# Fitting a minibinder to a mixed polar and nonpolar surface

A protein surface that mixes arginines and glutamines with nonpolar side chains poses a chemical problem: a binder has to cover the hydrocarbon while making up for the water that polar groups lose on burial. Here such a surface belongs to a carboxymuconolactone decarboxylase-like domain-containing protein, and the partner is a 66-residue minibinder that faces it with two helices. All structures and binding outcomes below come from computer prediction, and none is measured.

Target sequence: MSGSDEGSADRLREFTEFRQRMNQRILAEPNQVVRRFFALDTQTYQAGTLDVKTKELLGLVASMVLRCDDCISYHVAQCKEAGVSREEFFETFSVGLVVGGSIVIPHLRRAVDFLDQLESGAQAPAPHAHD

Starting binder: NILKEMIKIAEKKLVAVQKILYSGSYDPKTAGFIKNMSKKELITLELELLDEIDELQEELKKQEAQ

A model of the two together, with the target as the first chain:
Amino acid sequence: MSGSDEGSADRLREFTEFRQRMNQRILAEPNQVVRRFFALDTQTYQAGTLDVKTKELLGLVASMVLRCDDCISYHVAQCKEAGVSREEFFETFSVGLVVGGSIVIPHLRRAVDFLDQLESGAQAPAPHAHD
Amino acid sequence: NILKEMIKIAEKKLVAVQKILYSGSYDPKTAGFIKNMSKKELITLELELLDEIDELQEELKKQEAQ
């Protein structure tokens, strides 16, 4: 009866480790455009007129409509760190569903599974670093 | 060539900053001085290093065209 937490922690750890390893690999290449794109992404999600929580929710819903599972997982983690409640998550998910239609549902299943992992105390990807 | 050496030094610093920002890890040998920097300070330093590399590469191109 133990598999869900253990399996969930393994999946989160694998996501985090792969993302960290490959970001380092990508940024080690001497390409200033790629380097600047990562910097621009980080800068975009800093607080401005909109706070960090709002910007991460915008990124989450956009990722859902684009159906990018890794992007969704990343933004779920960032939203959780920013203090987004389960109720706020589901309101955001409902926006993604209405905009993207039923094709979003498989991605919603994965997003909710990932959110459940984070709520069980699993470590978020790079808690103080952002893509 | 001193411009190439300056570019290498700046790139090593940039790698250390970006490891913290995007990989959540640090290299004790090169990351010690930035270990206590806030995320906002690291982003600023990252942008400064990117600009420095661009400027040095532009200067190197001018030198090689002479």
């Amino acid at each position: 009866m133990s598999g869900s937490d253990e399996g969930s922690a393994d999946r989160l750890r694998e996501f985090t480790e792969f993302r960290q390893r490959m970001n380092q690999r990508i940024l080690a290449e001497p390409n200033q455009v790629v380097r600047r794109f990562f910097a621009l992404d980080t800068q975009t999600y800093q607080a401005g007129t909109l706070d960090v929580k709002t910007k991460e929710l915008l990124g989450l819903v956009a990722s859902m409509v684009l159906r990018c599972d890794d992007c969704i997982s990343y933004h779920v983690a960032q939203c959780k760190e920013a203090g987004v409640s389960r109720e706020e998550f589901f309101e955001t998910f409902s926006v993604g569903l209405v905009v993207g239609g039923s094709i979003v549902i498989p991605h919603l299943r994965r997003a909710v599974d990932f959110l459940d992992q984070l709520e069980s105390g699993a470590q978020a990807p790079a808690p103080h670093a952002h893509d | 060539n001193i411009l190439k050496e300056m570019i290498k030094i700046a790139e090593k610093k940039l790698v250390a900053v970006q490891k913290i920002l995007y990989s959540g890890s640090y290299d004790p040998k090169t990351a010690g001085f930035i270990k206590n920097m806030s995320k906002k300070e690291l982003i600023t330093l990252e942008l400064e290093l990117l600009d420095e590399i661009d400027e040095l590469q532009e200067e190197l191109k001018k030198q090689e065209a002479q």

Each step mutates the best design so far and is compared with it. Mutations are carried forward only when predicted binding improves.

## Both helices and the target's tail

What happens when Y22T and D54H are made together? The binder's Tyr22 lies against target Leu27 and Phe38 and hydrogen-bonds with Asn23, Thr42 and the backbone of Phe38 and Ala39. Its Asp54 forms a hydrogen bond with target Gln32 and a salt bridge with Arg36.

Predicted binding is reduced, and the binder cannot be placed reliably. Losing the ring, the negative charge or both could be responsible.

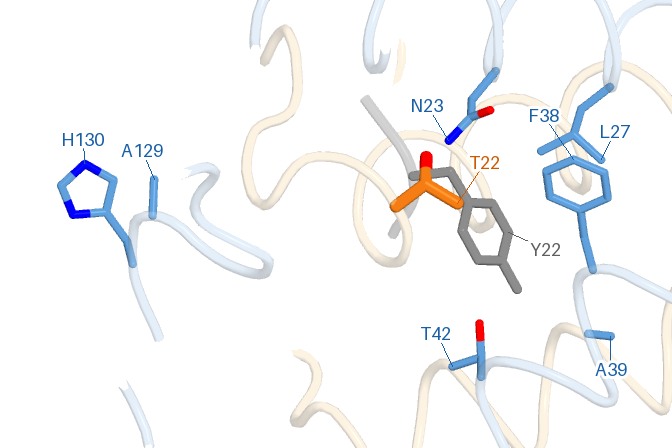
Y22T, with the old side chain in gray, the new one in orange and target residues, including Leu27, Phe38 and Thr42, in blue. These views use one predicted model apiece and draw its polar contacts as dashes; the text follows the consensus of the predictions, so the two can differ.

Does K39I matter, given that the binder's Lys39 only grazes target Gln46 and the tail residues His128, Ala129 and His130?

Computed binding stays about the same. Isoleucine finds no lasting partner, which suggests that the lysine contributes little.

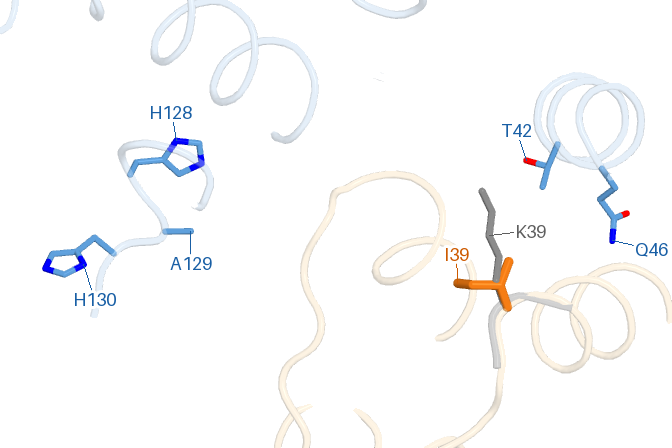
K39I near target Gln46, His128, Ala129 and His130.

How does the pair L21R and E46A fare? The binder's Leu21 just reaches target Ala129, while its Glu46 rests against target Ala39.

Computed binding goes down. No dependable model of the complex emerges, so contacts cannot show which mutation is at fault.

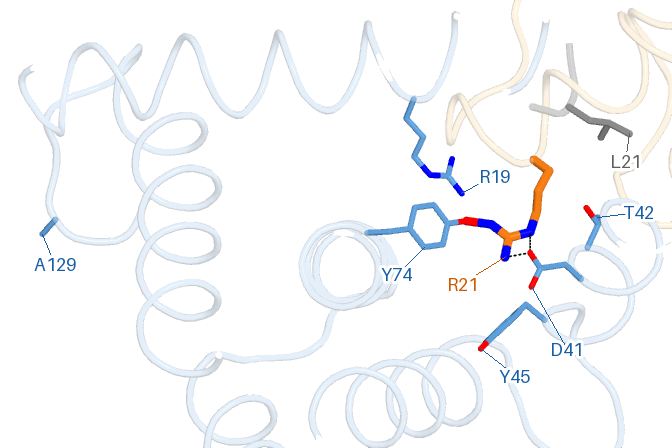
L21R with target Arg19, Asp41, Tyr45, Tyr74 and Ala129.

## Around the second helix

What follows from K39L with I43M? The binder's Lys39 sits at the fringe of the target's tail, and its Ile43 leans on target Thr42 and Gln46.

Predicted binding is essentially unchanged. The leucine settles against target Ala129, and the methionine adds target Gln43 to the old contacts. Touching more of the target does not necessarily bring a predicted gain.

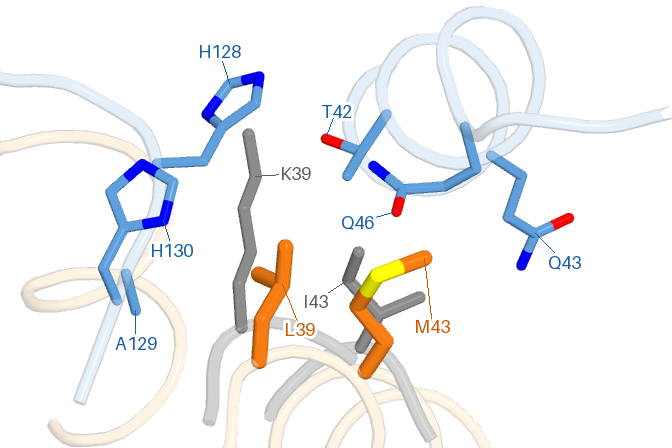
I43M and K39L with target Thr42, Gln43, Gln46 and Ala129.

What do I20F and L50N do together? The binder's Ile20 brushes target Ala129. Its Leu50 nestles against target Arg35 and Arg36, with backbone hydrogen bonds to Gln32 and Arg36.

They reduce predicted binding and leave the binder's placement uncertain. Asparagine may cover the hydrocarbon stems of the arginines poorly, although the bulky phenylalanine could also contribute.

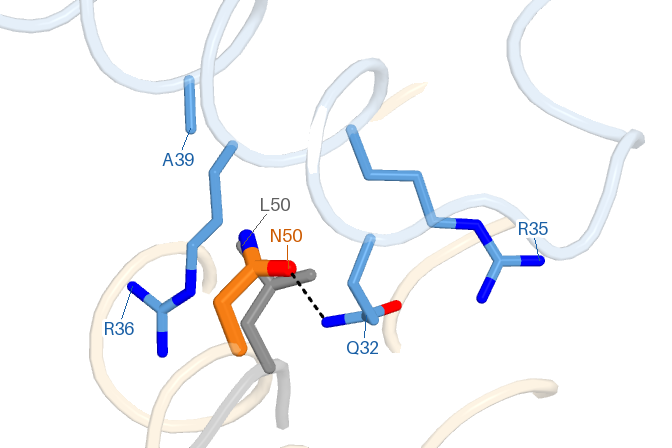
L50N among target Gln32, Arg35, Arg36 and Ala39.

And L50M alone, which replaces that same leucine against target Arg35 and Arg36?

Computed binding falls, again without a trustworthy arrangement of the two chains. Since methionine is also nonpolar, the likely inference is that leucine's compact, branched shape matters here.

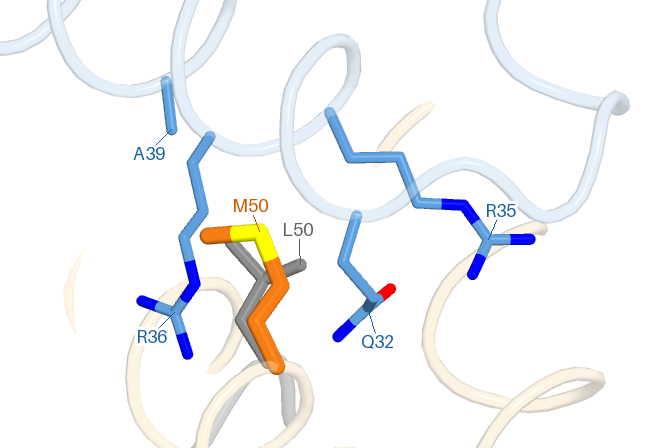
L50M among target Gln32, Arg35, Arg36 and Ala39.

## The tip of the first helix

What is the effect of Y22N, which removes the binder's ring from target Leu27 and Phe38 and its hydroxyl from the neighborhood of Ala39 and Thr42?

Predicted binding holds about level, so the starting binder remains the best design so far. Asparagine only skims target Arg19, Leu27, Phe38 and Thr42, while binder Lys39 comes to rest on target Gln46. Despite its many contacts, tyrosine appears to be replaceable.

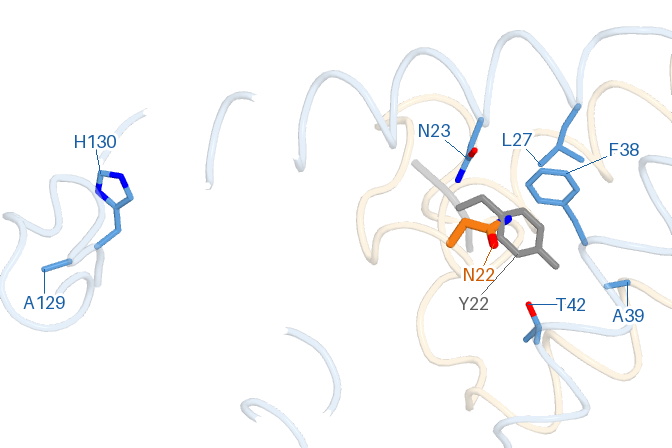
Y22N with target Asn23, Leu27, Phe38 and Thr42.

How do K19N, Y22H and S25I act in combination? The binder's Lys19 lies against target Gln24, which its loop residue Ser25 scarcely reaches, and its Tyr22 sits by target Leu27, Phe38 and Thr42.

Computed binding goes up, and all three mutations are carried forward. Histidine keeps the packing with target Leu27 and Phe38 and the hydrogen bonds to Asn23 and Thr42. Isoleucine now covers target Gln24, which the asparagine touches only lightly. Binder Gln18 and Ser23 gain hydrogen bonds to the backbone of target Arg35 and Gln24, respectively. A smaller ring and a nonpolar loop contact may seat the helix better, but no single mutation can be credited.

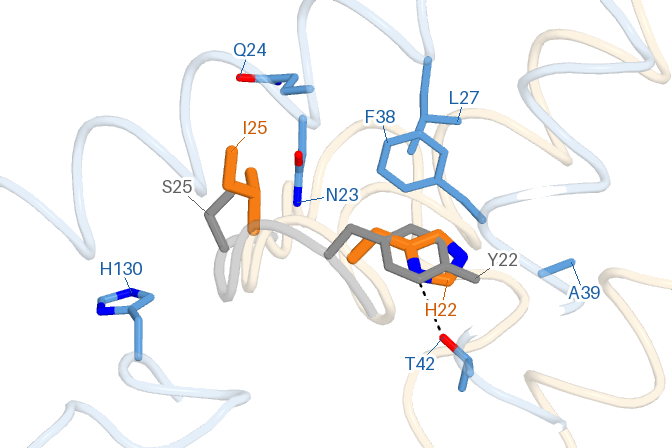
Y22H and S25I with target Asn23, Gln24, Leu27, Phe38 and Thr42.

## Along the target's glutamines and arginines

What does L47T do where the binder's Leu47 presses against target Gln43?

Predicted binding is improved, and the mutation is kept. Threonine hydrogen-bonds to that glutamine, whose amide is plausibly better served by a hydroxyl than by hydrocarbon alone.

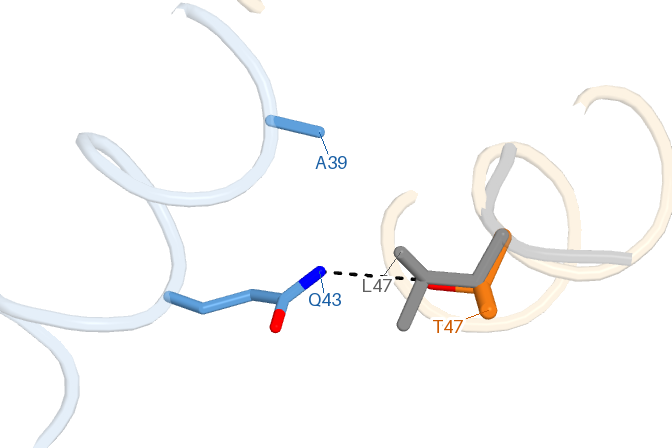
L47T beside target Ala39 and Gln43.

What comes of E11Q, Q18I and I25L? The binder's Glu11 lies along target Arg35 in a salt bridge. Its Gln18 touches target Leu27 and hydrogen-bonds to the Arg35 backbone, and its Ile25 contacts target Gln20 and Gln24.

This step lowers computed binding. The salt bridge becomes a hydrogen bond, the new isoleucine touches target Leu27 and Arg35 without the backbone bond, and the leucine keeps only Gln24. Binder Asn19 loses its packing with that glutamine as binder Ser23 gains it. Weaker polar pairing around target Arg35 is a plausible cause, though the mutations are not separated.

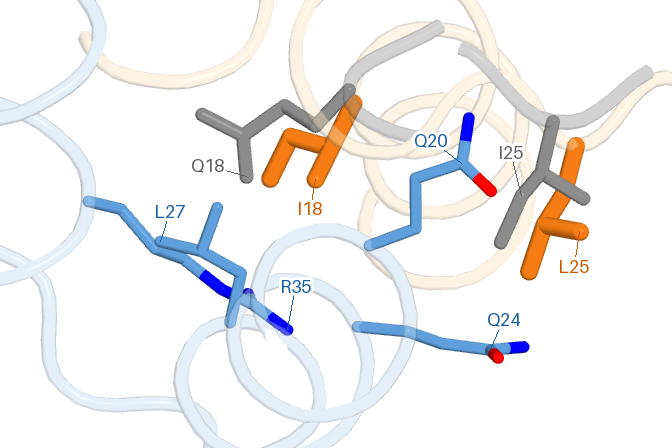
Q18I and I25L with target Gln20, Gln24, Leu27 and Arg35.

Suppose E11Q comes with I53S instead: what happens on replacing both the glutamate paired with target Arg35 and the isoleucine resting on target Gln32?

Predicted binding is reduced. The new glutamine makes only glancing contact with target Gln32 and Arg35, the serine hardly reaches Gln32, and binder Leu14 loses its packing against Arg35, although binder Gln18 gains some. Lost charge and lost nonpolar cover may both count.

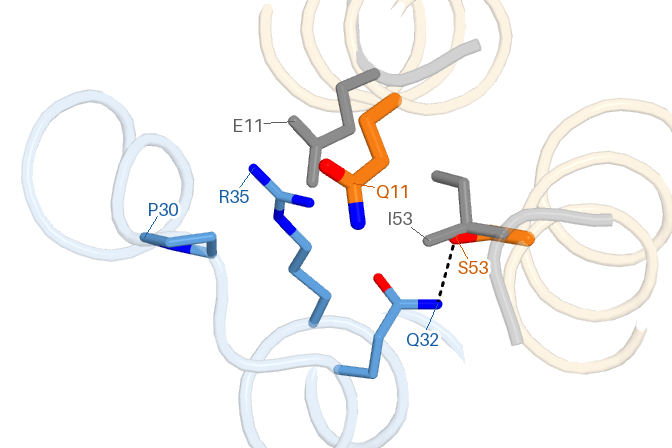
E11Q and I53S with target Pro30, Gln32 and Arg35.

How does Q18Y alone fare, replacing the glutamine that touches target Leu27 and hydrogen-bonds to the Arg35 backbone?

Computed binding drops. Tyrosine lies against target Leu27 and Phe38 but lacks the backbone bond, and binder His22 loses its contacts with those two residues and Asn23. A new hydrogen bond from binder Asn19 to target Gln24 does not make up the difference. The two rings probably compete for one patch.

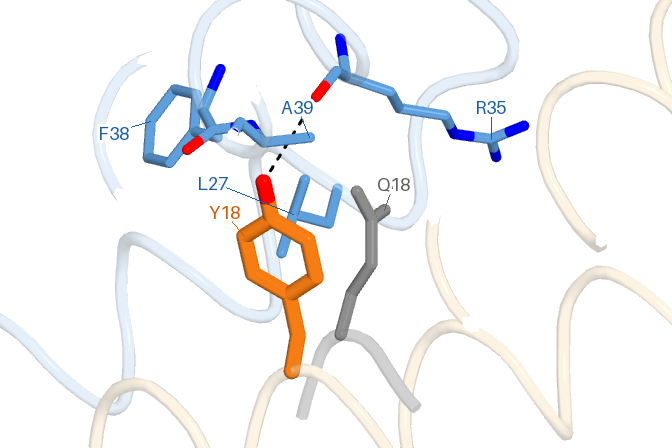
Q18Y with target Leu27, Arg35, Phe38 and Ala39.

What about I43R with D54E? The binder's Ile43 now contacts target Thr42, Gln43 and Gln46, while its Asp54 links target Gln32 and Arg36.

Predicted binding is greatly reduced. The new arginine retains only target Gln46, and binder Thr47 loses its hydrogen bond to target Gln43. Glutamate preserves the salt bridge to target Arg36 but not the bond to Gln32, a reminder that equal charge does not mean equal geometry. Either mutation could account for much of the loss.

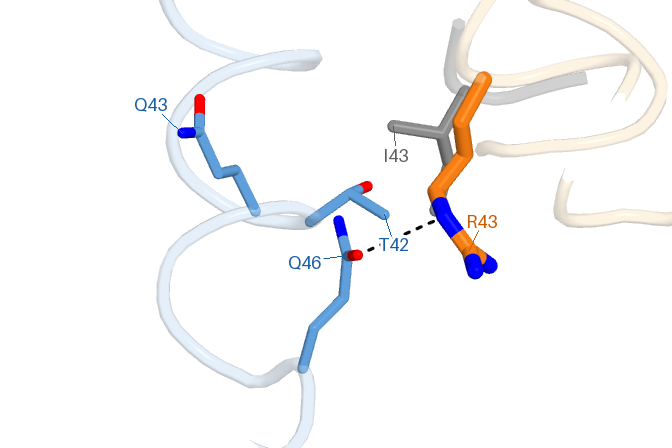
I43R beside target Thr42, Gln43 and Gln46.

## The contact face of the first helix

What is the result of S23A, where the binder's Ser23 touches target Gln20 and hydrogen-bonds to the Gln24 backbone?

Computed binding rises, and alanine joins the best design so far. It fits against target Gln20, Asn23 and Gln24, while binder Gln18 adds packing with target Arg35. The close fit and alanine's preference for helices may outweigh the lost hydrogen bond.

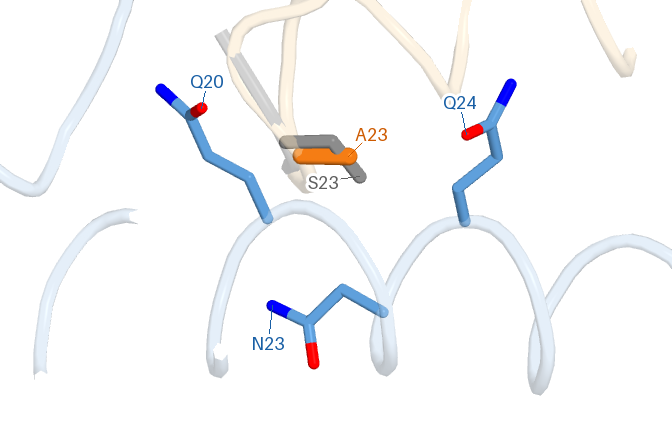
S23A with target Gln20, Asn23 and Gln24.

How does the design respond to L14P, at a binder leucine that lies against target Arg35?

Computed binding goes down sharply, and no convincing complex is predicted. Proline lacks the backbone amide hydrogen that a helix needs, so it probably distorts the first helix besides removing the leucine contact.

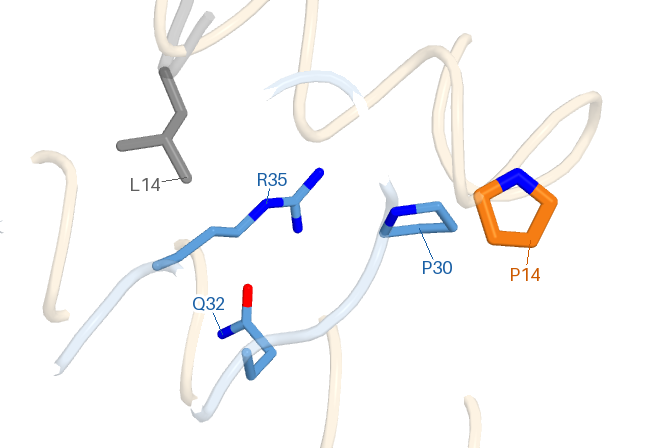
L14P, with the variant laid onto the earlier design's pose, near target Pro30, Gln32 and Arg35.

## The target helix from Arg35 to Gln43

What happens with E11D and I43M? The binder's Glu11 forms a salt bridge with target Arg35, and its Ile43 spans target Thr42, Gln43 and Gln46.

Predicted binding is improved, and both mutations are retained. Aspartate and methionine have the same partners as their predecessors, so the contacts do not explain the gain. I43M made little difference alongside K39L, but that was in another background and does not isolate E11D.

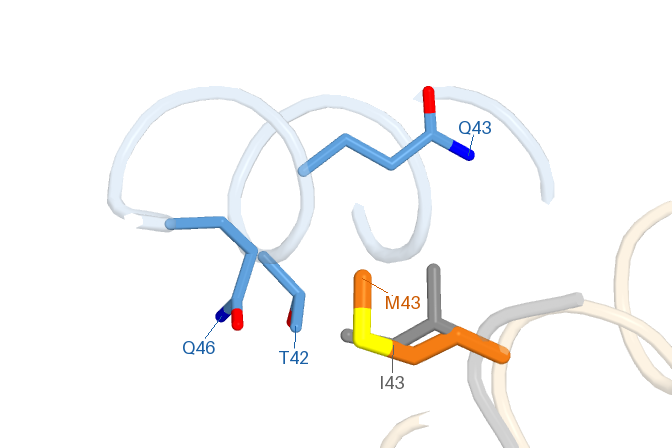
I43M beside target Thr42, Gln43 and Gln46.

What do Q18I, K35R and M43L bring? The binder's Gln18 touches target Leu27 and Arg35 and bonds to the latter's backbone. The binder's own Lys35, in a loop, grazes target His130, and its Met43 covers target Thr42, Gln43 and Gln46.

Computed binding falls steeply. Isoleucine keeps the packing but loses the backbone bond, the new arginine finds no stable partner, and leucine misses target Gln43. Binder Ala23 also loses target Asn23, although binder Thr47 regains a bond to target Gln43 that had lapsed. Each replacement of binder Gln18 loses the backbone bond and accompanies a decline, which suggests that the bond matters, though M43L may share the blame here.

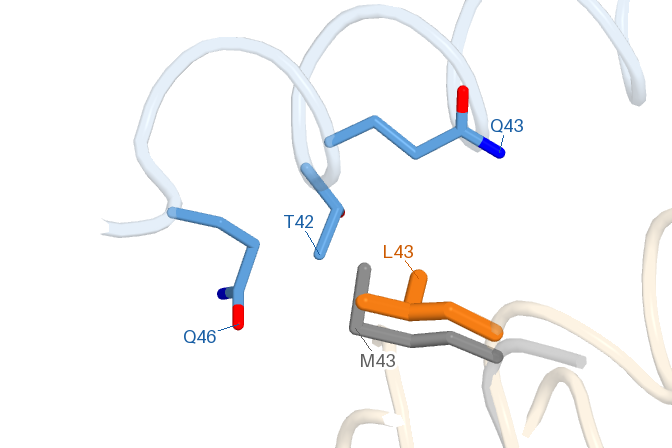
M43L beside target Thr42, Gln43 and Gln46.

## The whole interface

The best design overall carries E11D, K19N, Y22H, S23A, S25I, I43M and L47T. Its predicted binding is far better than that of the start, and its interface is modelled with confidence.

Final binder: NILKEMIKIADKKLVAVQNILHAGIYDPKTAGFIKNMSKKELMTLETELLDEIDELQEELKKQEAQ

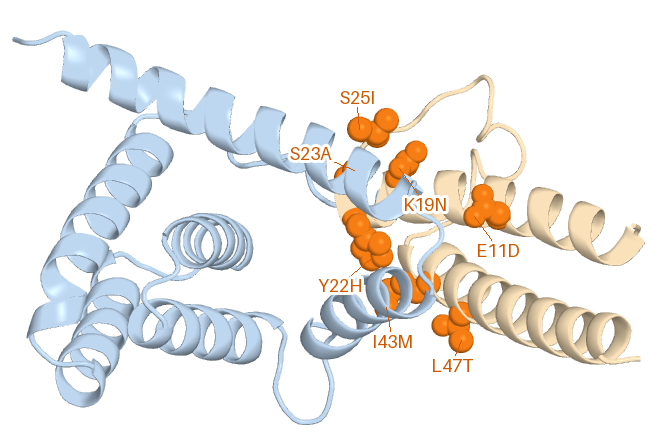
The final complex, with the target in pale blue, the binder in pale orange and the side chains that differ from the start as orange spheres.

On the binder's first helix, the predictions favor surrounding target Arg35 with an acid at position 11, leucine at 14 and, at 18, a glutamine that bonds to the target backbone. Histidine at 22 suits target Leu27, Phe38 and Thr42, though a ring may not be essential. Small alanine at 23 and isoleucine at 25 cover the region around target Gln24.

On the second helix, they favor methionine or isoleucine at 43, reaching across target Thr42, Gln43 and Gln46. Threonine is preferred to leucine at 47, although its hydrogen bond does not appear in every model. Around target Gln32 and Arg36, the design keeps leucine at 50, isoleucine at 53 and aspartates at 51 and 54, while binder Glu46 meets target Ala39. Of these retained residues, only Leu50 is tested alone, and Asp51 is never varied.

The predictions argue against proline at 14, tyrosine at 18 and methionine at 50. Less firmly, because the evidence comes from combined mutations, they discourage removing the charge at 11, placing isoleucine at 18, putting arginine or leucine at 43, shrinking 53 and replacing the aspartate at 54.